Substitutions in a nanobody directed against UPF0235 protein Mal48_04960

The target is the UPF0235 protein Mal48_04960 from Planctomycetota, and the sequence used may represent one domain of it. The site consists mainly of β-strands and an adjoining loop, where hydrophobic side chains lie among polar and charged ones.

Target sequence: MTLNIQTHENDALLLPIQALPGSRRNGIIGEHDGHLKVAVTQVPEKGKANKAIIKLLSKELQLSKSQLMIVSGETNSRKKLRITGISSEQLLERLKKFLNR

Starting nanobody sequence: EVQLVESGGGLVQPGGSLRLSCAASGFTFEFYYMSWVRQAPGKGLEWVAVINVDSDYIDYVDSVKGRFTISRDNAKKSLYLQMNSLRAEDTAVYYCARNQGGDDDDYRHNFDVRGQGTLVTVSS

Predicted structure:
């Protein structure tokens, strides 16, 4: 299983996400087709799910909200998240426990 | 060093058109939302348009909808604003701006860097 993380120099990372809004609970639930699967309880309305995704990932990856931004797919289940201040190796290490399934 | 350099401004008659360009350097352009903002004489900054990294989210202030088109070319690290049907009230210095992330409100107006601007004057 591999995430399709994009890097360019040492500026930032793009992490592809598959969002599952309206789920029973919040959580990083694995990988599918190169995308990190992220479940949130919030409905897919007007940025509610996107805000919940940022909050969840900030907590689970031990990153500040300022390091995370949805930069593509704002109204789609498939999104791209820009992440700053962490290397791709560090990001994968923090995600490892969610991806070994 | 992050740099944004606007060009393409000038004097144009009402009803005319201009195309603004912005050349970006010093950061990974294709990872950031970009915006155009403007400042009319004696006024504060007004957000004009925003575009996401894949050009699949675009929005405009109501006063320019149908007349202005924002676009980007990630390979050329460039942002554009096509301005048609220009009006006297469009007279302003136009700035290219990079959006900063991390806030869960109104990310279209959360920008950290802008260029020196290019002046657009719409006058008969």
């Amino acid at each position: 299983m591999t995430l399709n993380i994009q890097t360019h120099e040492n500026d930032a990372l793009l992490l592809p996400i598959q969002a599952l809004p309206g789920s029973r609970r919040n959580g990083i639930i694995g990988e599918h087709d190169g995308h990190l699967k992220v479940a949130v309880t919030q409905v897919p309305e007007k940025g509610k799910a996107n805000k919940a995704i940022i909050k969840l990932l900030s907590k689970e990856l031990q990153l500040s909200k300022s390091q995370l931004m949805i930069v593509s797919g704002e109204t789609n289940s498939r999104k791209k998240l820009r992440i700053t201040g962490i290397s791709s190796e560090q990001l994968l290490e923090r995600l490892k426990k969610f991806l070994n399934r | 060093e992050v740099q944004l350099v606007e060009s393409g401004g000038g004097l144009v008659q009402p009803g005319g058109s201009l195309r603004l360009s912005c050349a970006a350097s010093g950061f990974t352009f294709e990872f950031y939302y970009m915006s155009w903002v403007r400042q009319a004489p004696g006024k504060g900054l007004e957000w004009v348009a925003v575009i996401n990294v894949d050009s699949d989210y675009i929005d405009y202030v109501d006063s320019v909808k149908g007349r202005f088109t924002i676009s980007r070319d990630n390979a050329k690290k460039s942002l554009y604003l096509q301005m048609n049907s220009l009006r006297a009230e469009d007279t302003a210095v136009y700035y290219c701006a990079r959006n900063q992330g991390g806030d869960d409100d109104d990310y279209r107006h959360n920008f950290d860097v802008r260029g020196q601007g290019t002046l657009v004057t719409v006058s008969s």

Residues are numbered sequentially along each chain, not by an antibody scheme. All structures and binding effects described here are computed, and none is measured. Every substitution is in the nanobody, and each design is built on and compared with the incumbent, the best design up to that point.

Design 1. Tyr32Leu, in CDR1, reduces predicted binding. In the starting nanobody the tyrosine rests against target Arg82, and an aromatic ring is generally a good partner for the flat guanidinium group. No reliable pose is obtained with leucine, so loss of this pairing is only a possible explanation. The starting nanobody remains the incumbent.

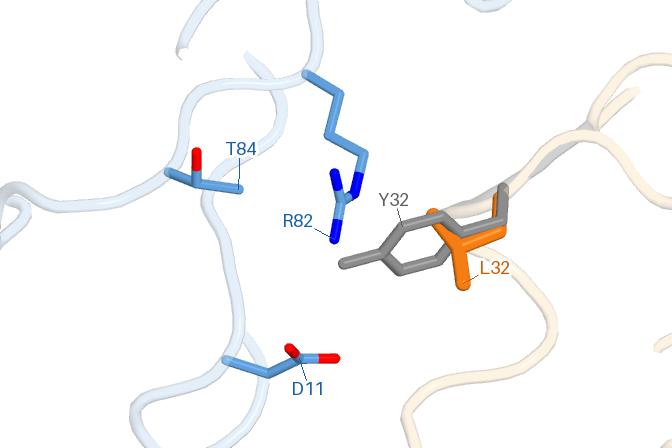
Tyr32Leu, with the old side chain in gray, the new one in orange, and target Asp11, Arg82 and Thr84 in blue. Here and below, any dashes link polar atoms that lie close in one sampled model; a bond that most other predictions lack is treated as absent in the text.

Design 2. Tyr33Ile, in CDR1, greatly improves predicted binding and is carried forward. The tyrosine contacts target Met69, Val71 and Glu74 and hydrogen-bonds to the glutamate, whereas isoleucine keeps only the two hydrophobic partners. Binder Thr28 also gains a hydrogen bond to the backbone of target His8. A compact aliphatic side chain appears to suit this nonpolar patch well enough to outweigh the lost bond to Glu74.

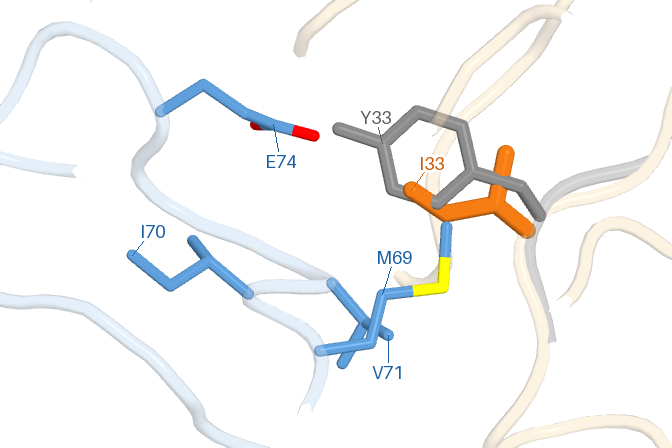
Tyr33Ile beside target Met69, Ile70, Val71 and Glu74.

Design 3. Asn52Ile in CDR2 with Gly102Pro in CDR3 gives a far poorer predicted binder, and design 2 stands. Isoleucine lies against target Val71, Ser72 and Glu74 but cannot reproduce the asparagine's hydrogen bond to Glu74. Binder position 102 only grazes the target before and after. The missing bond or a proline-constrained loop could each contribute.

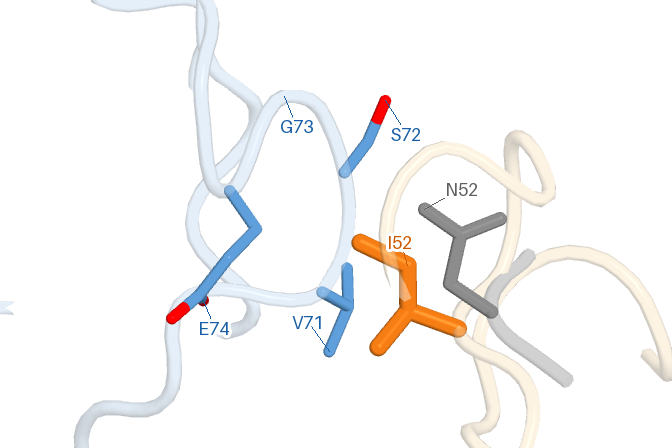
Asn52Ile with target Val71, Ser72, Gly73 and Glu74.

Design 4. Phe27Tyr in CDR1, combined with Asn52Ile, scores below the incumbent, and neither is kept. Binder Phe27 brushes target Asp11, while tyrosine finds no steady partner. Isoleucine again trades the hydrogen bond to target Glu74 for nonpolar contact, and binder Asp54 loses its salt bridge to target Lys80. New hydrogen bonds from CDR2 to the target backbone apparently do not compensate.

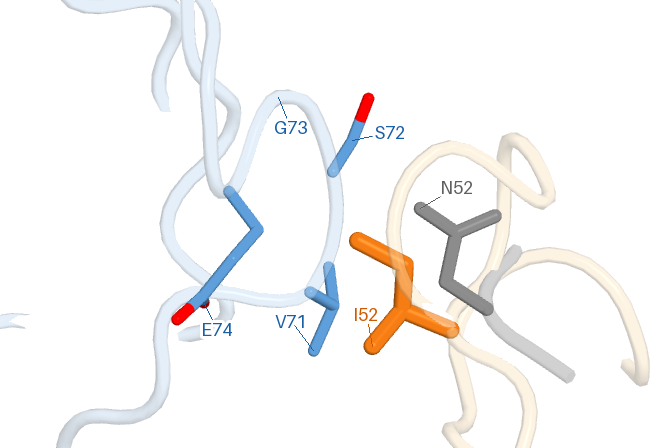
Asn52Ile alongside the target segment from Val71 to Glu74.

Design 5. Val53Ile in CDR2 with Asp103Gln in CDR3 is favored by the calculation and becomes the incumbent. Isoleucine preserves the backbone-to-backbone hydrogen bond with target Val71 and extends its contacts to target Leu14 and Ser72. Binder Asp103 touches target Lys65, but glutamine has no stable contact in this model. Fuller hydrophobic packing at position 53 is a plausible cause, although the two substitutions are not separated here.

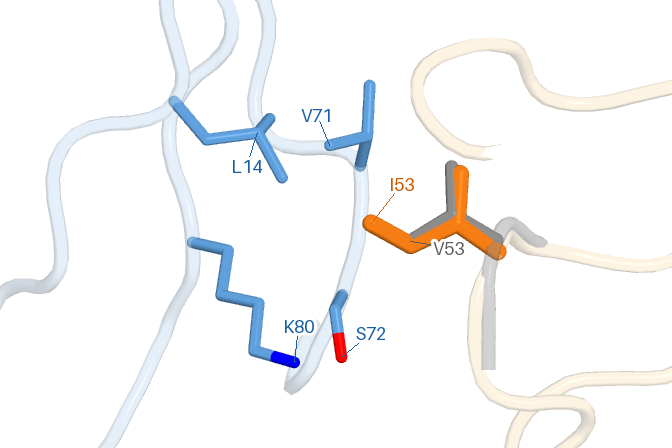
Val53Ile among target Leu14, Val71, Ser72 and Lys80.

Design 6. Asn52Gln with Gly102Ser outperforms design 5 in silico, and both are carried forward. Glutamine, one methylene longer than asparagine, retains the hydrogen bond to target Glu74, adds bonds to the backbone of target Gly73 and Glu74, and lies along Val71 and Ser72. Binder Tyr57 also reaches target Thr75. Ser102, like the glycine, is marginal to the interface, so the amide's longer reach is the likelier explanation.

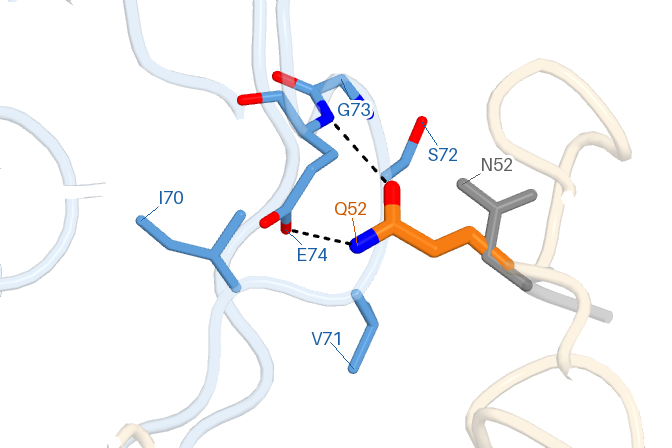
Asn52Gln with target Ile70, Val71, Ser72, Gly73 and Glu74.

Design 7. Gly101Gln, in CDR3, leaves predicted binding essentially unchanged. The glycine skims target Ser66, Leu68, Met69 and Arg82, and the glutamine forms a hydrogen bond to Arg82 through its backbone. The added side chain finds no partner of its own, which may explain the lack of benefit. Design 6 is retained.

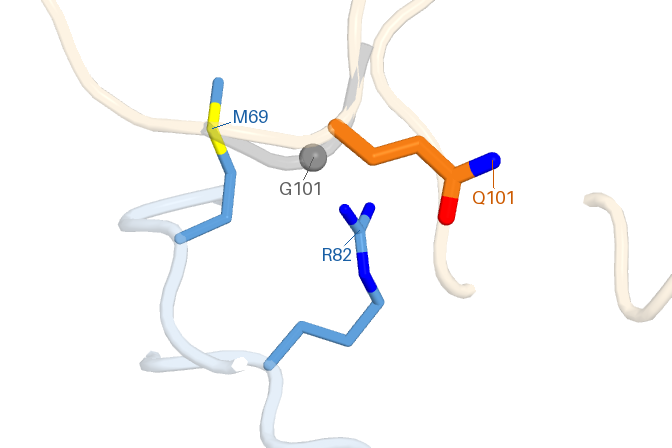
Gly101Gln near target Met69 and Arg82.

Design 8. Ile53Val with Tyr107Trp, the latter in CDR3, scores about level with the incumbent and is not adopted. Valine loses contact with target Leu14 but keeps the backbone pairing with Val71. Tryptophan covers target Met69 and Glu74 as tyrosine does, without the hydrogen bond to Glu74, and binder Gln103 gains contact with target Lys51. The effects may be individually small or may offset one another.

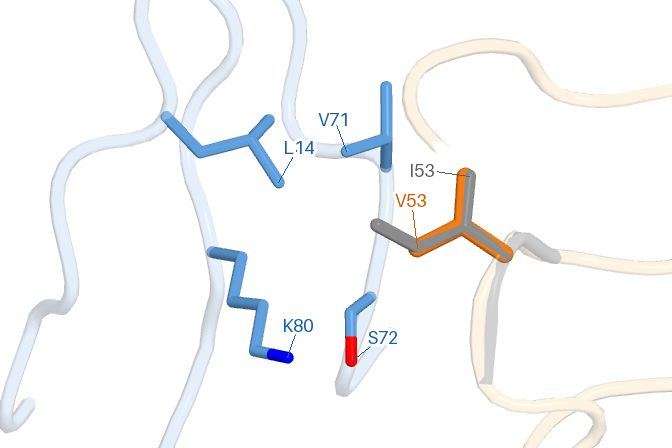
Ile53Val with target Leu14, Val71, Ser72 and Lys80.

Design 9. Phe27Asp in CDR1 with Asp54Phe in CDR2 is disfavored by the calculation. Binder Asp27 brings a negative charge close to target Asp11, and the backbone of binder Thr28 loses its hydrogen bond to that residue. Phe54 still touches target Ser72 and Lys80 but forfeits the respective hydrogen bond and salt bridge. Both substitutions plausibly worsen charge complementarity, and neither is kept.

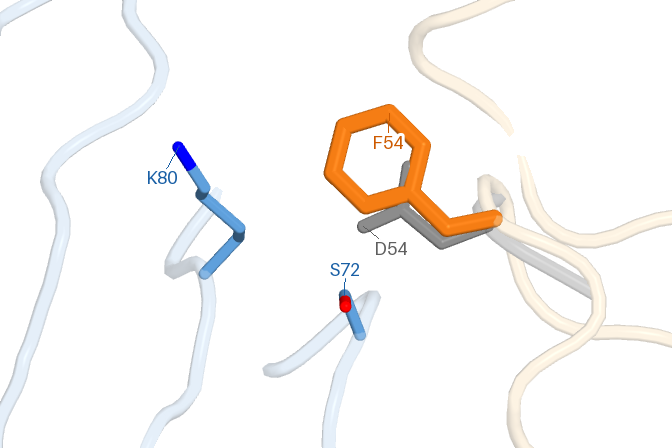
Asp54Phe beside target Ser72 and Lys80.

Design 10. The double reversion Ile33Tyr and Gln52Asn sharply reduces predicted binding and is discarded. Tyrosine recovers its hydrogen bond to target Glu74, but asparagine no longer reaches the backbone of target Gly73 and Glu74. Binder Asp56 also loses its hydrogen bonds to target Ser72 and Gly73 and sits near the like charge of Glu74. The result is consistent with designs 2 and 6.

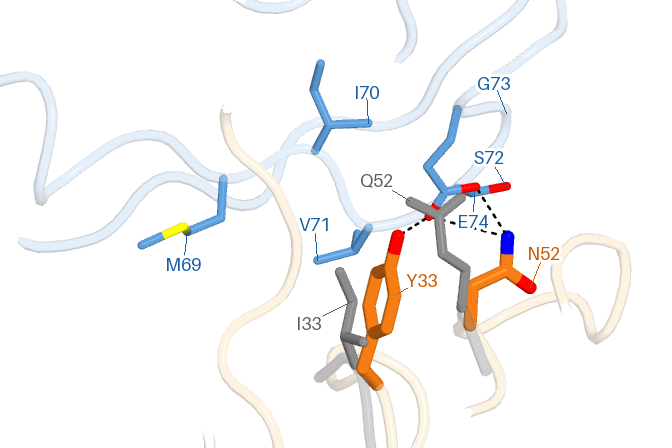
Gln52Asn and Ile33Tyr with the target segment from Met69 to Glu74.

Design 11. Phe31Gly in CDR1, together with Asp54Asn, scores far below the incumbent. The phenylalanine nestles among target Gln6, Thr7, His8, Ala12, Leu13 and Leu14, whereas glycine keeps only the backbone hydrogen bond to target Arg82. Asparagine maintains the bond to target Ser72 but not the salt bridge to Lys80. Removing the ring probably costs more, though the lost charge may contribute. Design 6 stands.

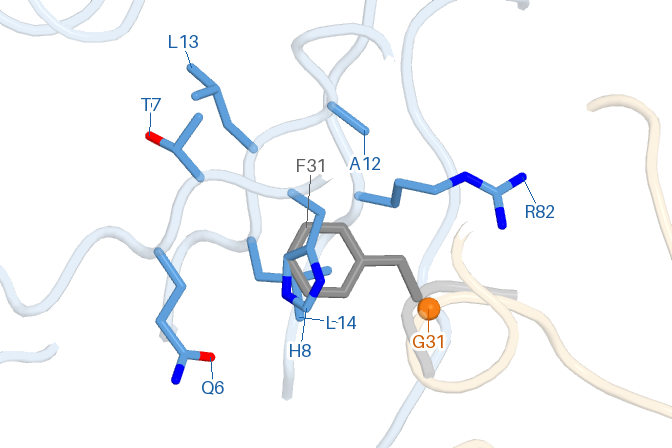
Phe31Gly with target Gln6, Thr7, His8, Ala12, Leu13, Leu14 and Arg82.

Design 12. With Gln103Asp alone, predicted binding is about the same, and the incumbent is kept. In design 6, the glutamine contacts target Ile54, Met69 and Ile70 and hydrogen-bonds to the Ile70 backbone; aspartate instead meets target Lys65. Either arrangement seems acceptable, which indirectly points to Val53Ile as the source of the gain in design 5.

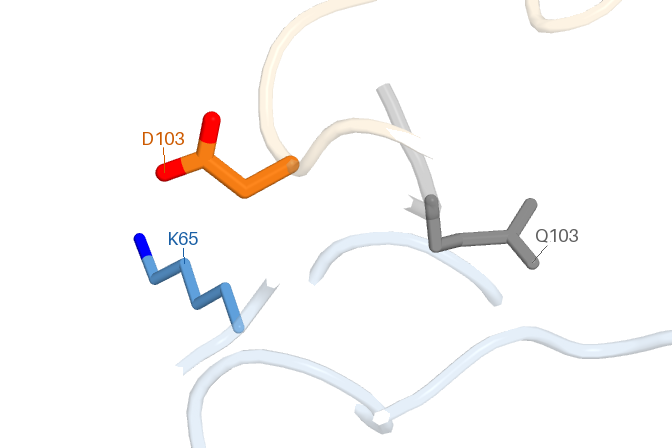
Gln103Asp near target Lys65, with the old binder superimposed on the new pose.

Design 13. Phe27Tyr with Ser102Met gives a comparable predicted binder and is not carried forward. Either ring at position 27 only brushes target Asp11. Methionine settles against target Ser66, replacing the serine's faint contacts with Leu68 and Met69, to no evident advantage. The tolerance of Tyr27 here suggests that Asn52Ile is the liability in design 4.

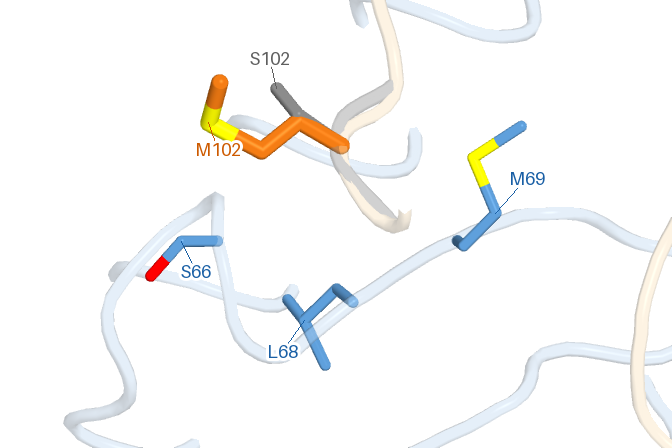
Ser102Met with target Ser66, Leu68 and Met69.

Design 14. Thr28Ser in CDR1, paired with Gln52Asn, underperforms in silico, leaving design 6 in place. Threonine touches and hydrogen-bonds to both target His8 and Asp11, while serine merely touches His8. Since both carry a hydroxyl, the threonine methyl may help to orient it. Asparagine again gives up the bonds to the target loop backbone, so the loss cannot be assigned to one position.

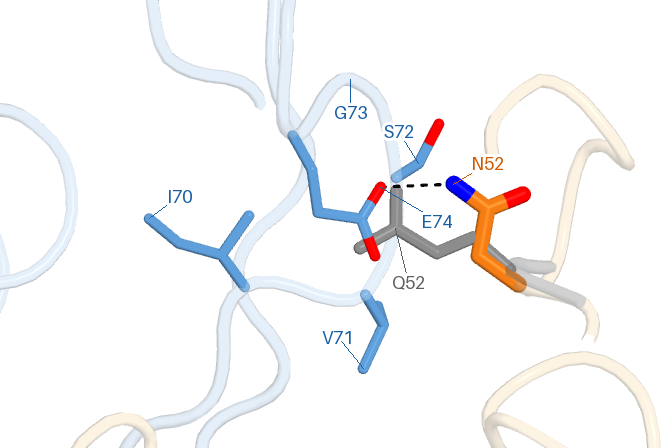
Gln52Asn with target Ile70, Val71, Ser72, Gly73 and Glu74.

Design 15. Tyr57Arg, in CDR2, is strongly disfavored by the calculation and is not kept. The tyrosine lies over target Glu74 and Thr75, and arginine replaces these contacts with a salt bridge to Glu74. Binder Gln52 meanwhile loses its contact with target Ser72 and its bond to the Glu74 backbone. The ring probably supports the fit around this loop in a way that a flexible charged side chain does not.

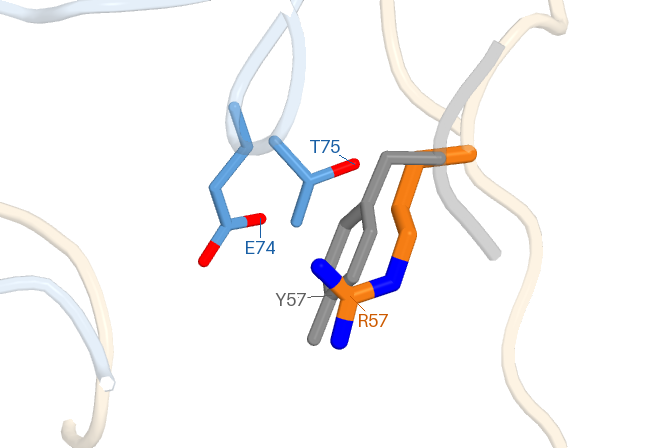
Tyr57Arg beside target Glu74 and Thr75.

Design 16. Thr28Asp with Gln52Asn is a poorer predicted binder than design 6, which stays the incumbent. Aspartate hydrogen-bonds to target His8 and Asn10 but abandons Asp11, as might be expected of two carboxylates. Asparagine engages only target Glu74 and lacks the glutamine's bonds to the loop backbone. Either substitution could account for the decline.

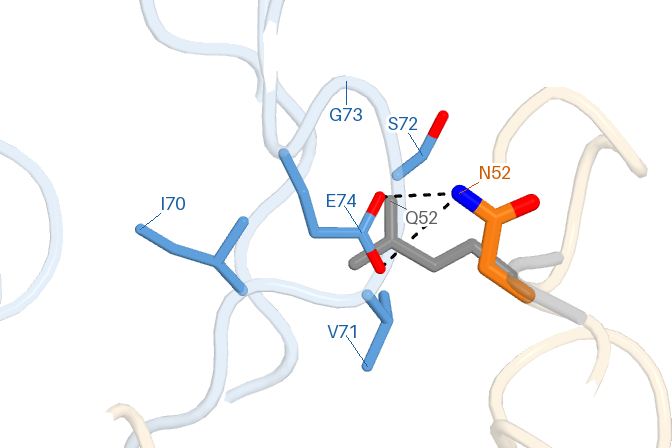
Gln52Asn alongside target residues Ile70 to Glu74.

Design 17. Predicted binding is reduced when Gln52Asn is combined with Ile53Val, and neither is retained. Each removes one carbon from a CDR2 side chain: asparagine falls short of the backbone of target Gly73 and Glu74, and valine of target Leu14. Because Ile53Val is tolerated in design 8, albeit with a different partner, position 52 is the more probable cause.

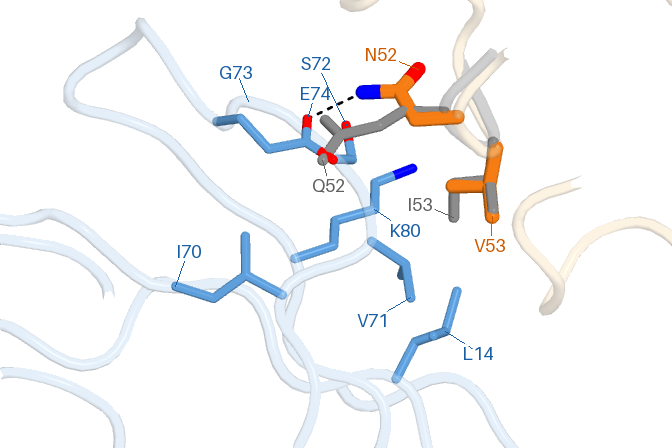
Gln52Asn and Ile53Val with target Leu14, Ile70 to Glu74, and Lys80.

Design 18. Phe31Ser with Tyr32Trp scores below the incumbent and is set aside. Of the phenylalanine's broad contacts, serine keeps only target Leu14, along with the backbone hydrogen bond to Arg82. Tryptophan still rests on target Arg82 but lacks the hydrogen bond to Asp11 that tyrosine makes in the incumbent. As in design 11, a small residue at position 31 appears to leave useful surface uncovered.

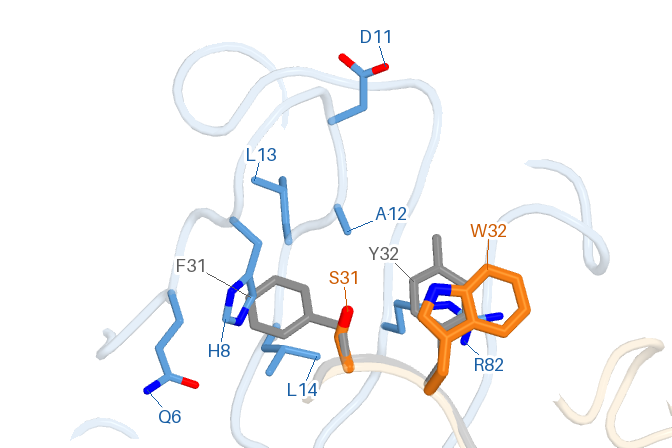
Phe31Ser and Tyr32Trp with target Gln6, His8, Asp11 to Leu14, and Arg82.

Design 19. Gln52Met with Gln100Ile, the latter in CDR3, underperforms the incumbent in silico and is not adopted. Methionine matches the glutamine's contacts with target Val71, Ser72 and Glu74 but makes none of its hydrogen bonds. Binder Gln100 only skims target Met69, and isoleucine there has no lasting contact. This suggests that position 52 needs the amide as well as the length.

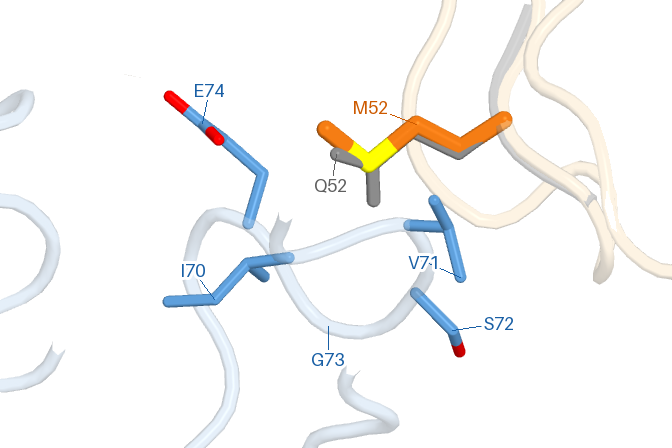
Gln52Met with target Ile70, Val71, Ser72, Gly73 and Glu74.

The best design overall is design 6, which carries Tyr33Ile, Asn52Gln, Val53Ile, Gly102Ser and Asp103Gln. It is a far better predicted binder than the starting nanobody, and its interface is modelled with confidence.

Final nanobody sequence: EVQLVESGGGLVQPGGSLRLSCAASGFTFEFYIMSWVRQAPGKGLEWVAVIQIDSDYIDYVDSVKGRFTISRDNAKKSLYLQMNSLRAEDTAVYYCARNQGSQDDDYRHNFDVRGQGTLVTVSS

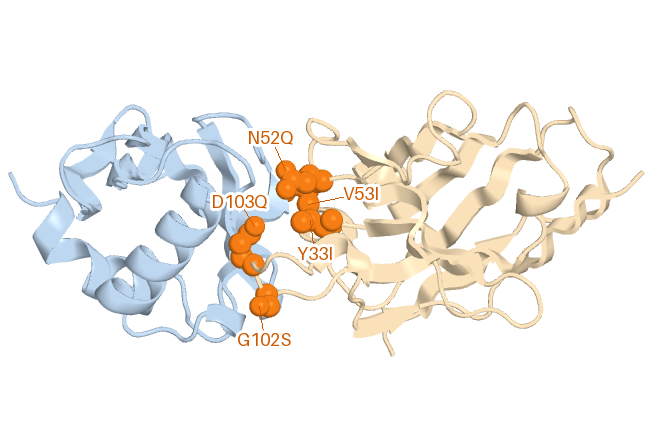
The whole final complex, with the target in pale blue, the binder in pale orange and the side chains that differ from the start as orange spheres.

The predictions favor an interface carried by CDR1 and CDR2. In CDR1 they prefer threonine at 28 to bond with target His8 and Asp11, a large ring at 31 to cover the surface around target His8 and Leu14, tyrosine at 32 against target Arg82, and a compact hydrophobic residue at 33 on target Val71. In CDR2 they prefer glutamine at 52, whose amide reaches the backbone of target Gly73 and Glu74, and a branched aliphatic residue at 53, probably best as isoleucine. Aspartate at 54 suits target Ser72 and Lys80, and tyrosine at 57 suits target Glu74 and Thr75. The preferences at 32, 33 and 57 rest on single substitutions, while the others are inferred from pairs.

The calculation disfavors designs with small residues at 31, a shorter amide or a nonpolar side chain at 52, an uncharged residue at 54, or acidic residues at 27 or 28 near target Asp11. It also disfavors trading the ring at 57 for a salt bridge. CDR3 tolerates several substitutions, although proline at 102 remains suspect, and added contacts there bring little predicted benefit.